# A nanobody against a Porphyromonas structural protein

Target, a structural protein from Porphyromonas: MSTPRGIRNNNPGNLRVSHANNWRGKLTGSAKKDKAFEEFETLHYGYRALLILLRTYITRYNLRTLRQVLTRYAPPNENNTESYITSAYKLSGIPLGQYLNVNDKETLCKLAHAISHVENGVYVGTMNDVYTAWEMI

Starting nanobody binder, numbered sequentially along its chain: EVQLVESGGGVVQPGGSLRLSCAASGSTYRFYFMAWYRQAPGKQRELVALIIGRSVTSSADSVKGRFTISRVNAKDTVYLQMNSLRPEDTALYYCYMEARADGREYGYWGQGTLVTVSS

Computed backbone of the complex, before any changes:
């Protein structure tokens, strides 16, 4: 059985390669093997990137509900976005009506961990791994 | 190749209305994210409103209830209906669109259309 891409890549959110982002700890050059998705040196760097992206959604794009954030993260042209939102809600326990706060470590880390499960079929790492990555921001 | 062309800017009195439009050309990609930004003299460019997919929207608190973003389904055209305009809405308004293709994200900016709200 093959290891899920996000686990193999230390990229729990399956972040795509983007010229707009120079993520700390991403693999480059001959070390990089996945042309479409980022690869990170460690799981913590992968979660750090995901957390920063979620915070950017809130601060730069004023996306403050689970629906708004996840529709940007997993848009309908490539995803079953409604299923993604439902799964993330159930996995994270974040109320659908709750506004996300960029400084709410607990809520954003729960969301990031839930995203890892939706992307990979299992949780990637522990909540302590996600908290560690938060502190690396 | 990909070009975003804004239109609909102009001079209007306080309390007036304008509708901005932006059309993309030269792309085979569908744009999933469309937004309007604005930049007033001496200030940083700021988000005004956005639409994701067909209908998920968000807008800046300063324009909430006055500005409405919408798009034409099946076209890469986005609109900004601006009502109850105020002098502080005076700015250069930019269209921005994103697409995903081949595992990558692409973002494009228009050249801007000027909106002036003056008494």
């Amino acid at each position: 059985m093959s290891t899920p891409r996000g686990i193999r890549n230390n990229n729990p959110g399956n972040l795509r390669v983007s010229h707009a982002n120079n993520w700390r700890g991403k693999l480059t050059g001959s070390a990089k093997k996945d042309k479409a998705f980022e690869e990170f040196e460690t799981l913590h760097y992968g979660y750090r990137a995901l957390l920063i992206l979620l915070r950017t959604y809130i601060t730069r794009y004023n996306l403050r509900t689970l629906r708004q954030v996840l529709t940007r993260y997993a848009p309908p042209n490539e995803n079953n976005t409604e299923s993604y939102i439902t799964s993330a809600y159930k996995l994270s326990g974040i109320p659908l009506g709750q506004y996300l706060n960029v400084n709410d470590k607990e809520t954003l880390c729960k969301l990031a961990h839930a995203i890892s499960h939706v992307e990979n079929g299992v949780y990637v790492g522990t909540m302590n791994d996600v908290y560690t990555a938060w502190e690396m921001i | 190749e990909v070009q975003l062309v804004e239109s609909g800017g102009g001079v209007v009195q306080p309390g007036g209305s304008l509708r901005l439009s932006c059309a993309a050309s030269g792309s085979t990609y569908r744009f999933y994210f469309m937004a309007w930004y604005r930049q007033a003299p001496g200030k940083q460019r700021e988000l005004v409103a956005l639409i994701i997919g067909r209908s998920v929207t968000s807008s800046a608190d300063s324009v909430k209830g006055r500005f409405t973003i919408s798009r034409v389904n099946a076209k890469d055209t986005v609109y900004l209906q601006m009502n109850s305009l105020r002098p502080e809405d005076t700015a250069l308004y930019y269209c921005y669109m994103e697409a995903r293709a081949d595992g990558r994200e692409y973002g494009y900016w228009g050249q801007g259309t000027l909106v002036t709200v003056s008494s």

All structures and binding outcomes here are computed predictions, not measurements.

## CDR2 and CDR3 contacts

The predicted effect of T57→E with R100→H, judged against the starting design, is reduced binding. Binder T57 in CDR2 hydrogen-bonds through its backbone to target Q68. Binder R100 in CDR3 forms a salt bridge with target E78 and hydrogen-bonds to the backbone of target R72 and Y73, a span histidine probably cannot match. The variant has no reliable pose, and either change could be responsible.

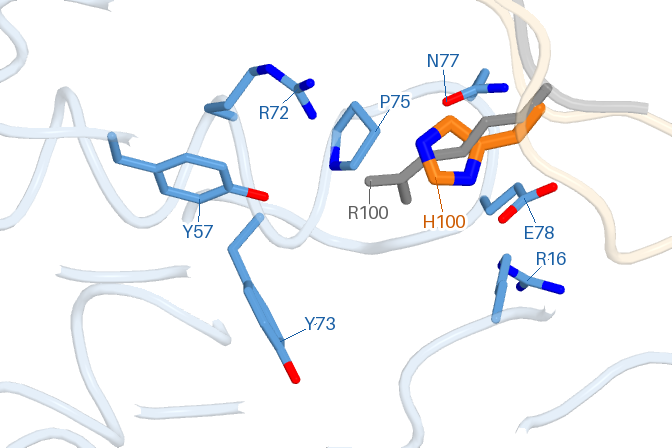
R100→H near target R72, Y73 and E78, with the old side chain gray, the new one orange and target residues blue. These views use one predicted model apiece and draw its polar contacts as dashes; the description keeps to bonds found in a majority of the models.

For I52→T with S58→H, both in CDR2, the computed verdict is unfavorable. Binder I52 lies against target L63, T71 and R72, while binder S58 hydrogen-bonds to the backbone of target N62. The changes make a nonpolar contact more polar and a small donor bulkier, and no dependable complex emerges.

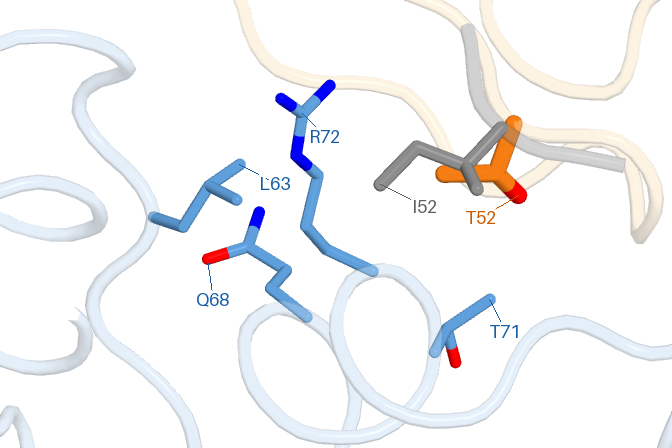
I52→T, overlaid on the earlier pose, with target L63, Q68, T71 and R72.

With E98→M in CDR3, the model expects binding to hold about level. The salt bridge to target R72 becomes a packing contact, while binder E105 gains a salt bridge and binder Y32 a hydrogen bond to that arginine, perhaps compensating. The starting design remains the incumbent, the best so far.

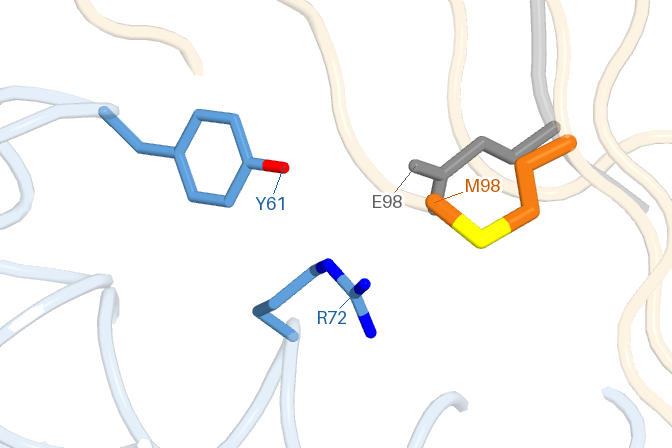
E98→M beside target Y61 and R72.

R100→W is predicted to destabilize the complex, which loses its well-defined arrangement. Tryptophan offers packing surface but lacks the charge and flexible reach that arginine presents to target E78 and the nearby backbone.

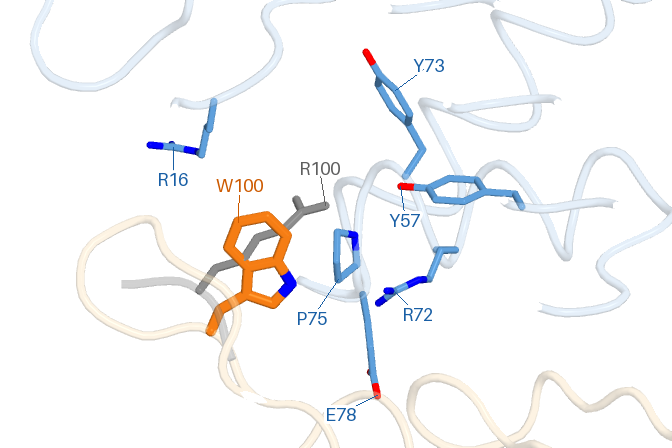
R100→W among target R16, R72, Y73, P75 and E78.

The complex bearing L50→I in CDR2 is likely tighter than the incumbent's, and the change is carried forward. Both side chains rest against target Y61 and L63, and binder Y32 gains a hydrogen bond to target R72. Isoleucine's branching may adjust the fit, though the local contacts do not explain the gain.

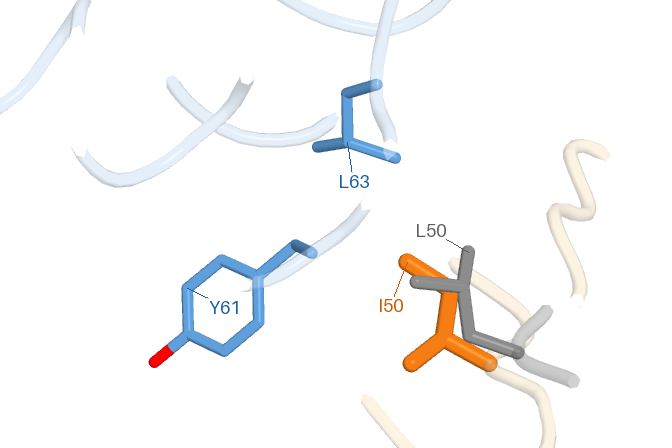
L50→I against target Y61 and L63.

The R100→S variant looks, in the model, like a far worse binder than the incumbent and has no convincing pose. Here arginine hydrogen-bonds to the backbone of target Y73 and lies along target P75 and E78. In this setting those contacts apparently outweigh repulsion from target R16 and R72.

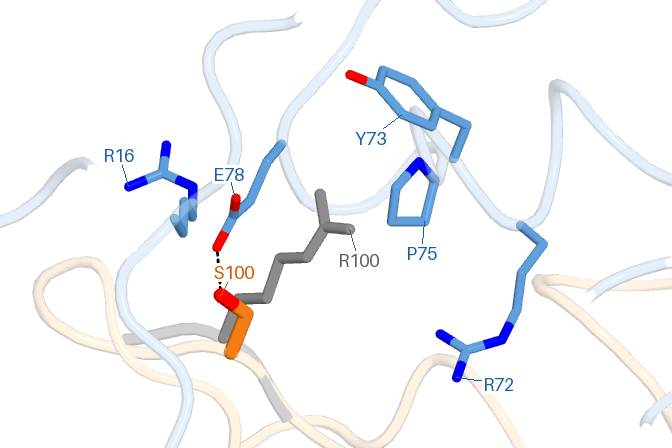
R100→S with target R16, R72, Y73, P75 and E78.

The predicted effect of S58→N, A101→K and D102→G together is a large reduction in binding. Binder A101 only grazes target E78, and binder D102 has no steady partner. Asparagine may disturb serine's bond to target N62, but the CDR3 changes also add net positive charge and flexibility, and the pose is too uncertain to separate these effects.

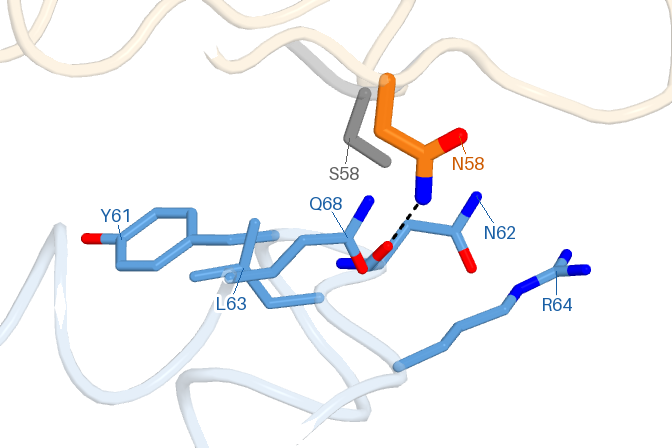
S58→N near target Y61, N62, L63 and Q68.

Looking at R54→G, R100→D and G103→R, the computed verdict is unfavorable, with no trustworthy pose. Binder R54 in CDR2 makes no lasting contact, and binder G103 only brushes target R16, V17 and A36. The CDR3 changes could each introduce repulsion, aspartate near target E78 and arginine near target R16.

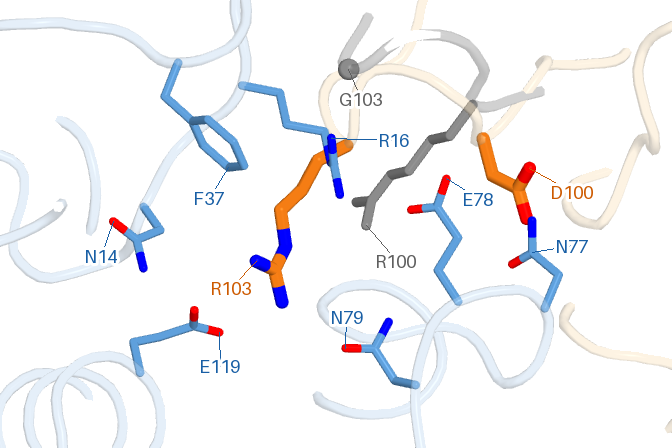
G103→R and R100→D, overlaid on the earlier pose, with target R16, N77 and E78.

For R100→D alone, the model expects binding to fall sharply and cannot settle on a pose. Aspartate might seem suited to target R16 and R72, but it is short and shares the charge of target E78. As with the earlier replacements, losing arginine's reach is a plausible cause.

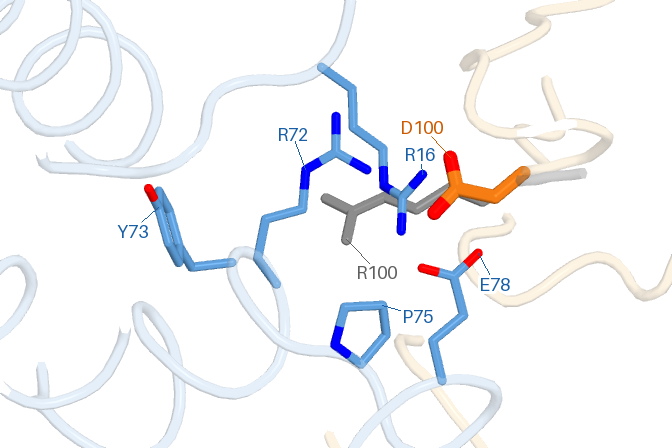
R100→D among target R16, R72, Y73 and E78.

## The CDR1 and CDR2 surface

Y32→F, V56→I and S58→Y are together predicted to destabilize the complex greatly. In CDR1, binder Y32 loses the hydroxyl available to bond with target R72. In CDR2, larger side chains replace V56, against target Q68 and T71, and S58, beside target N62. Without a credible pose, the loss cannot be apportioned.

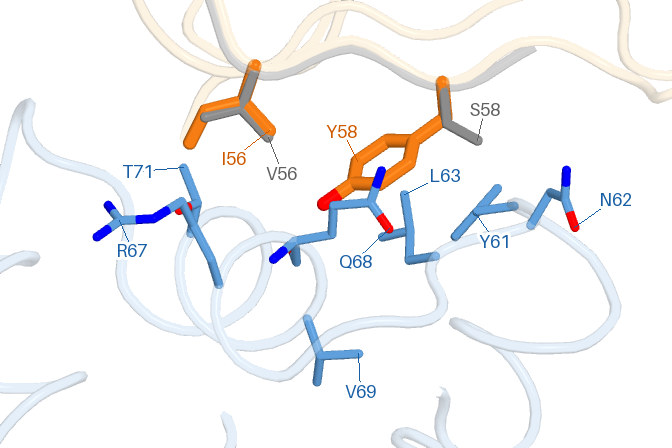
S58→Y and V56→I, overlaid on the earlier pose, with target N62, Q68 and T71.

The complex bearing F33→A in CDR1 and I52→V is likely much tighter, and this variant becomes the incumbent. Binder residue 33 leaves target Y61 and now only skims target R72. Valine keeps target T71 and R72, although binder residues 50 and 52 both lose target L63. Meanwhile binder S58 adds a hydrogen bond to target N62, binder E98 gains one to target Y61, and binder Y32 trades its bond to target R72 for packing. Removing bulk may let the surfaces seat better, but neither change is isolated.

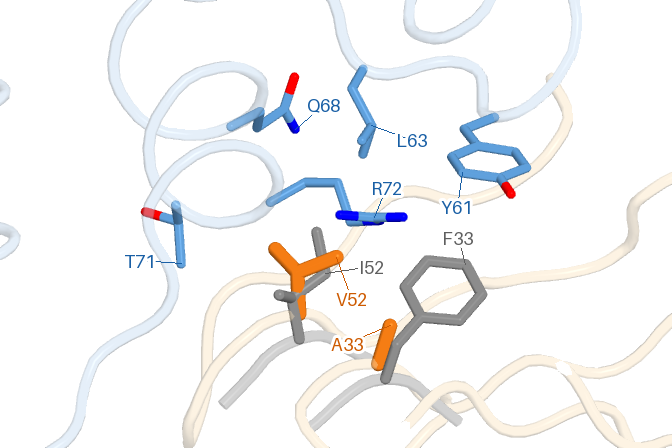
I52→V and F33→A facing target Y61, L63, T71 and R72.

The S58→D variant is modelled as a far worse binder, with no reliable placement. Serine bonds to both the backbone and side chain of target N62. Aspartate is larger, charged and unable to donate a hydrogen bond. Together with the variants carrying histidine, asparagine or tyrosine here, this suggests a site fitted to a small hydroxyl.

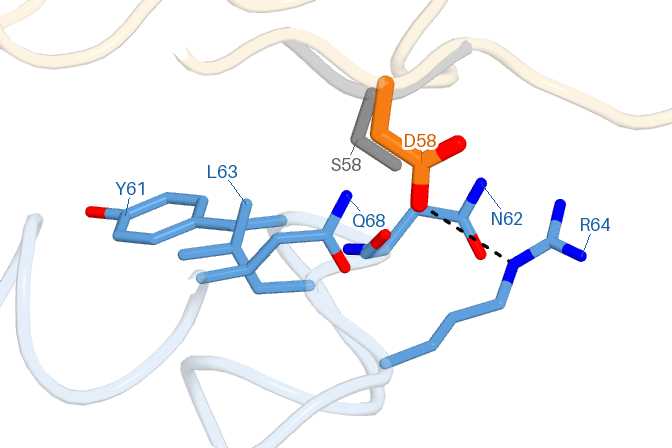
S58→D near target Y61, N62 and Q68.

The predicted effect of V52→W is a large reduction in binding. Valine nestles against target T71 and R72, whereas tryptophan yields no dependable complex. The indole ring is probably too large for this space.

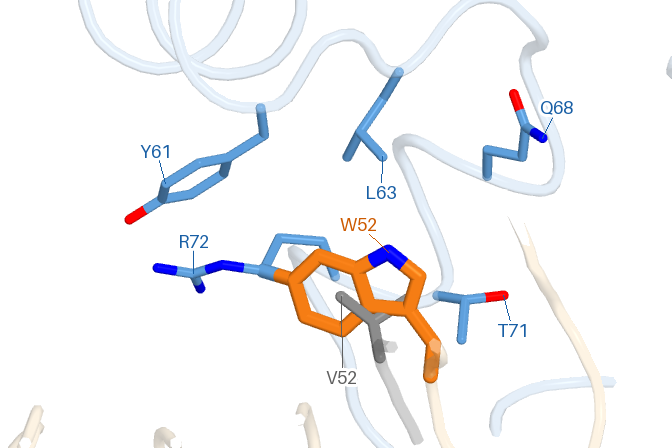
V52→W beside target L63, T71 and R72.

## The target's loops around V17 and E78

Looking at R100→S, A101→S and E105→L in CDR3, the computed verdict is favorable, and all three are carried forward. Binder R100, by now resting on target R16 and P75 without its bond to target Y73, gives way to a serine that hydrogen-bonds to target E78. Binder L105 gives up glutamate's salt bridge to target R72 and contact with target R16, keeps the backbone pairing with target V17, and meets target S18. Binder residue 101 still has no steady partner. In CDR1, R30 and F31 gain hydrogen bonds to target N77.

Relief of repulsion from target R16 and R72 may contribute, though no change is tested separately here. R100→S alone was predicted to do much worse in an earlier incumbent, so its effect seems to depend on the surrounding residues.

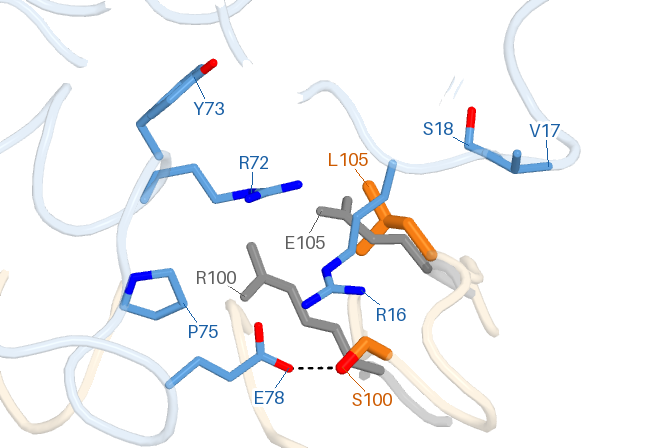
E105→L and R100→S with target R16, V17, S18, R72 and E78.

For F31→Q, S58→D and Y96→F, the model expects binding to fall steeply and finds no clear pose. Binder F31 bonds to target N77 through its backbone, and Y96 in CDR3 scarcely reaches target Y61. S58→D alone already gave a large predicted loss, so little can be learned about the other changes.

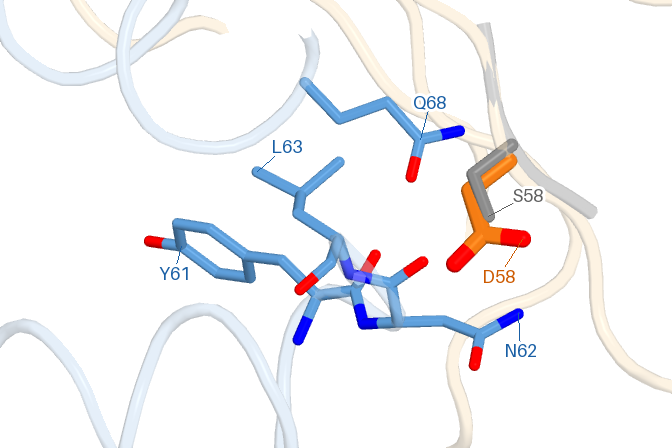
S58→D, overlaid on the earlier pose, with target Y61, N62 and Q68.

R30→L, Y32→F and L105→V are predicted to destabilize the complex severely. Binder L30 touches target N77 but lacks arginine's bond to its backbone, and binder F31 loses its own bond there. Binder F32 still contacts target R72 and P75 but cannot make tyrosine's hydrogen bonds to target R16 and E78. Binder V105 loses the pairing with target V17. Nonpolar contact apparently cannot replace this polar network.

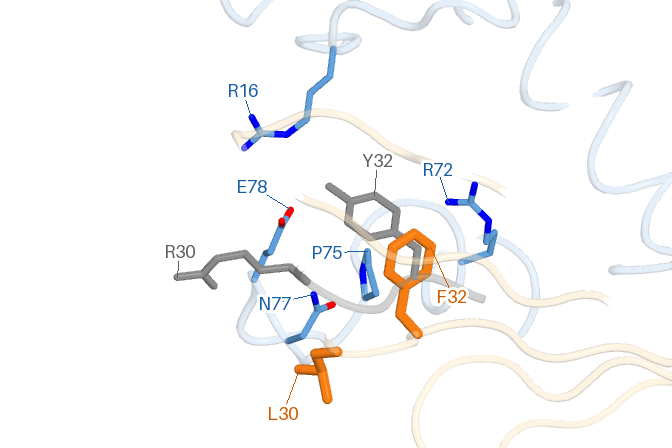
Y32→F and R30→L near target R16, P75, N77 and E78.

The complex bearing R30→Y and L105→T is likely much looser than the incumbent's. Binder Y30 rests on target N77 without bonding to it, and binder T105 only grazes target R16 through H19. The bonds from binder F31 to target N77 and binder Y32 to target R16 also vanish. Threonine and valine both branch next to the backbone, which might hinder pairing with target V17, but each is accompanied by the loss of binder R30.

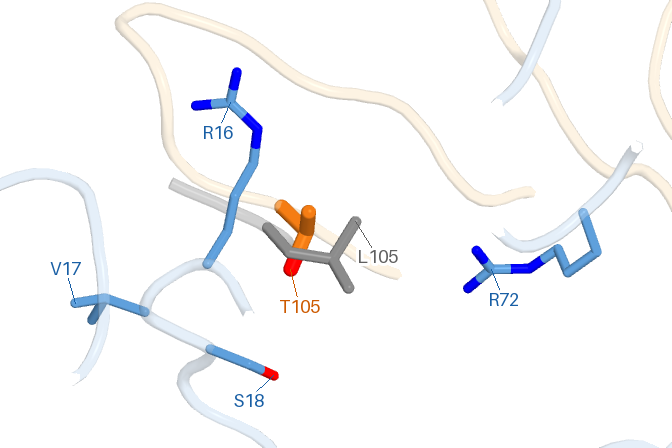
L105→T alongside target R16, V17, S18 and R72.

## Contacts with target Q68 and V17

The variant with V56→Y, T57→S and R104→M looks, by prediction, like a far worse binder. Binder V56 sits against target R67, Q68 and T71, binder T57 bonds through its backbone to target Q68, and binder R104 in CDR3 lies on target V17. Tyrosine may crowd the helical surface, but with no trustworthy pose the cause remains open.

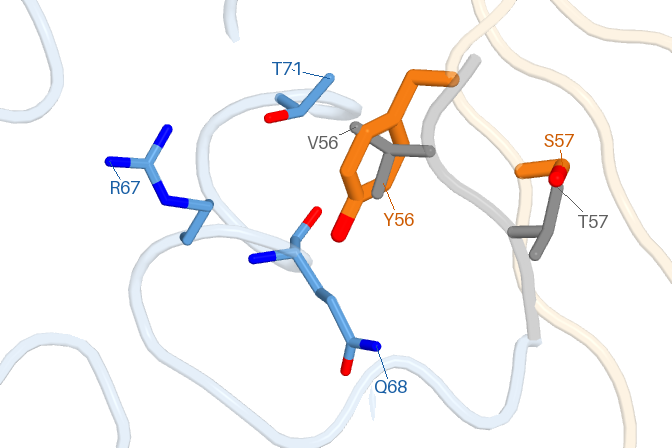
V56→Y and T57→S facing target R67, Q68 and T71.

## The whole interface

The best design overall carries F33→A, L50→I, I52→V, R100→S, A101→S and E105→L. It has a confidently modelled interface and is predicted to bind far better than the start.

Final sequence: EVQLVESGGGVVQPGGSLRLSCAASGSTYRFYAMAWYRQAPGKQRELVAIIVGRSVTSSADSVKGRFTISRVNAKDTVYLQMNSLRPEDTALYYCYMEASSDGRLYGYWGQGTLVTVSS

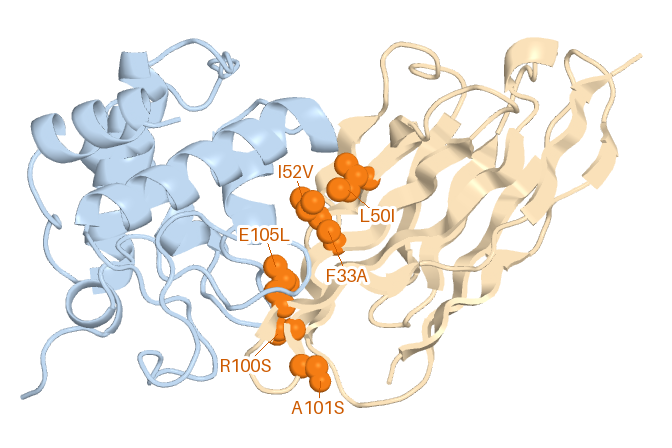
The final complex, with the target pale blue, the binder pale orange and side chains that differ from the start as orange spheres.

Against target Y61, L63, T71 and R72, the predictions favor compact nonpolar side chains: binder L47, I50, V52 and V56, with alanine at 33. They favor serine at binder position 58 for target N62, flanked by backbone bonds from T57 to target Q68 and S59 to target N62. Binder E98 pairs with target Y61 and R72, although methionine scored about as well in the starting design.

At the target's loops, the predictions favor hydrogen-bonding partners: binder R30 and the F31 backbone for target N77, binder Y32 for target R16 and E78, and the binder L105 backbone for target V17. Binder position 100 favors arginine in the early designs and accepts serine in the final setting. The changes to avoid are a large ring at binder position 52, aspartate at 58 or 100 and, less certainly because they come in combinations, added bulk at 56 or 58 and the replacement of R30, Y32 or L105.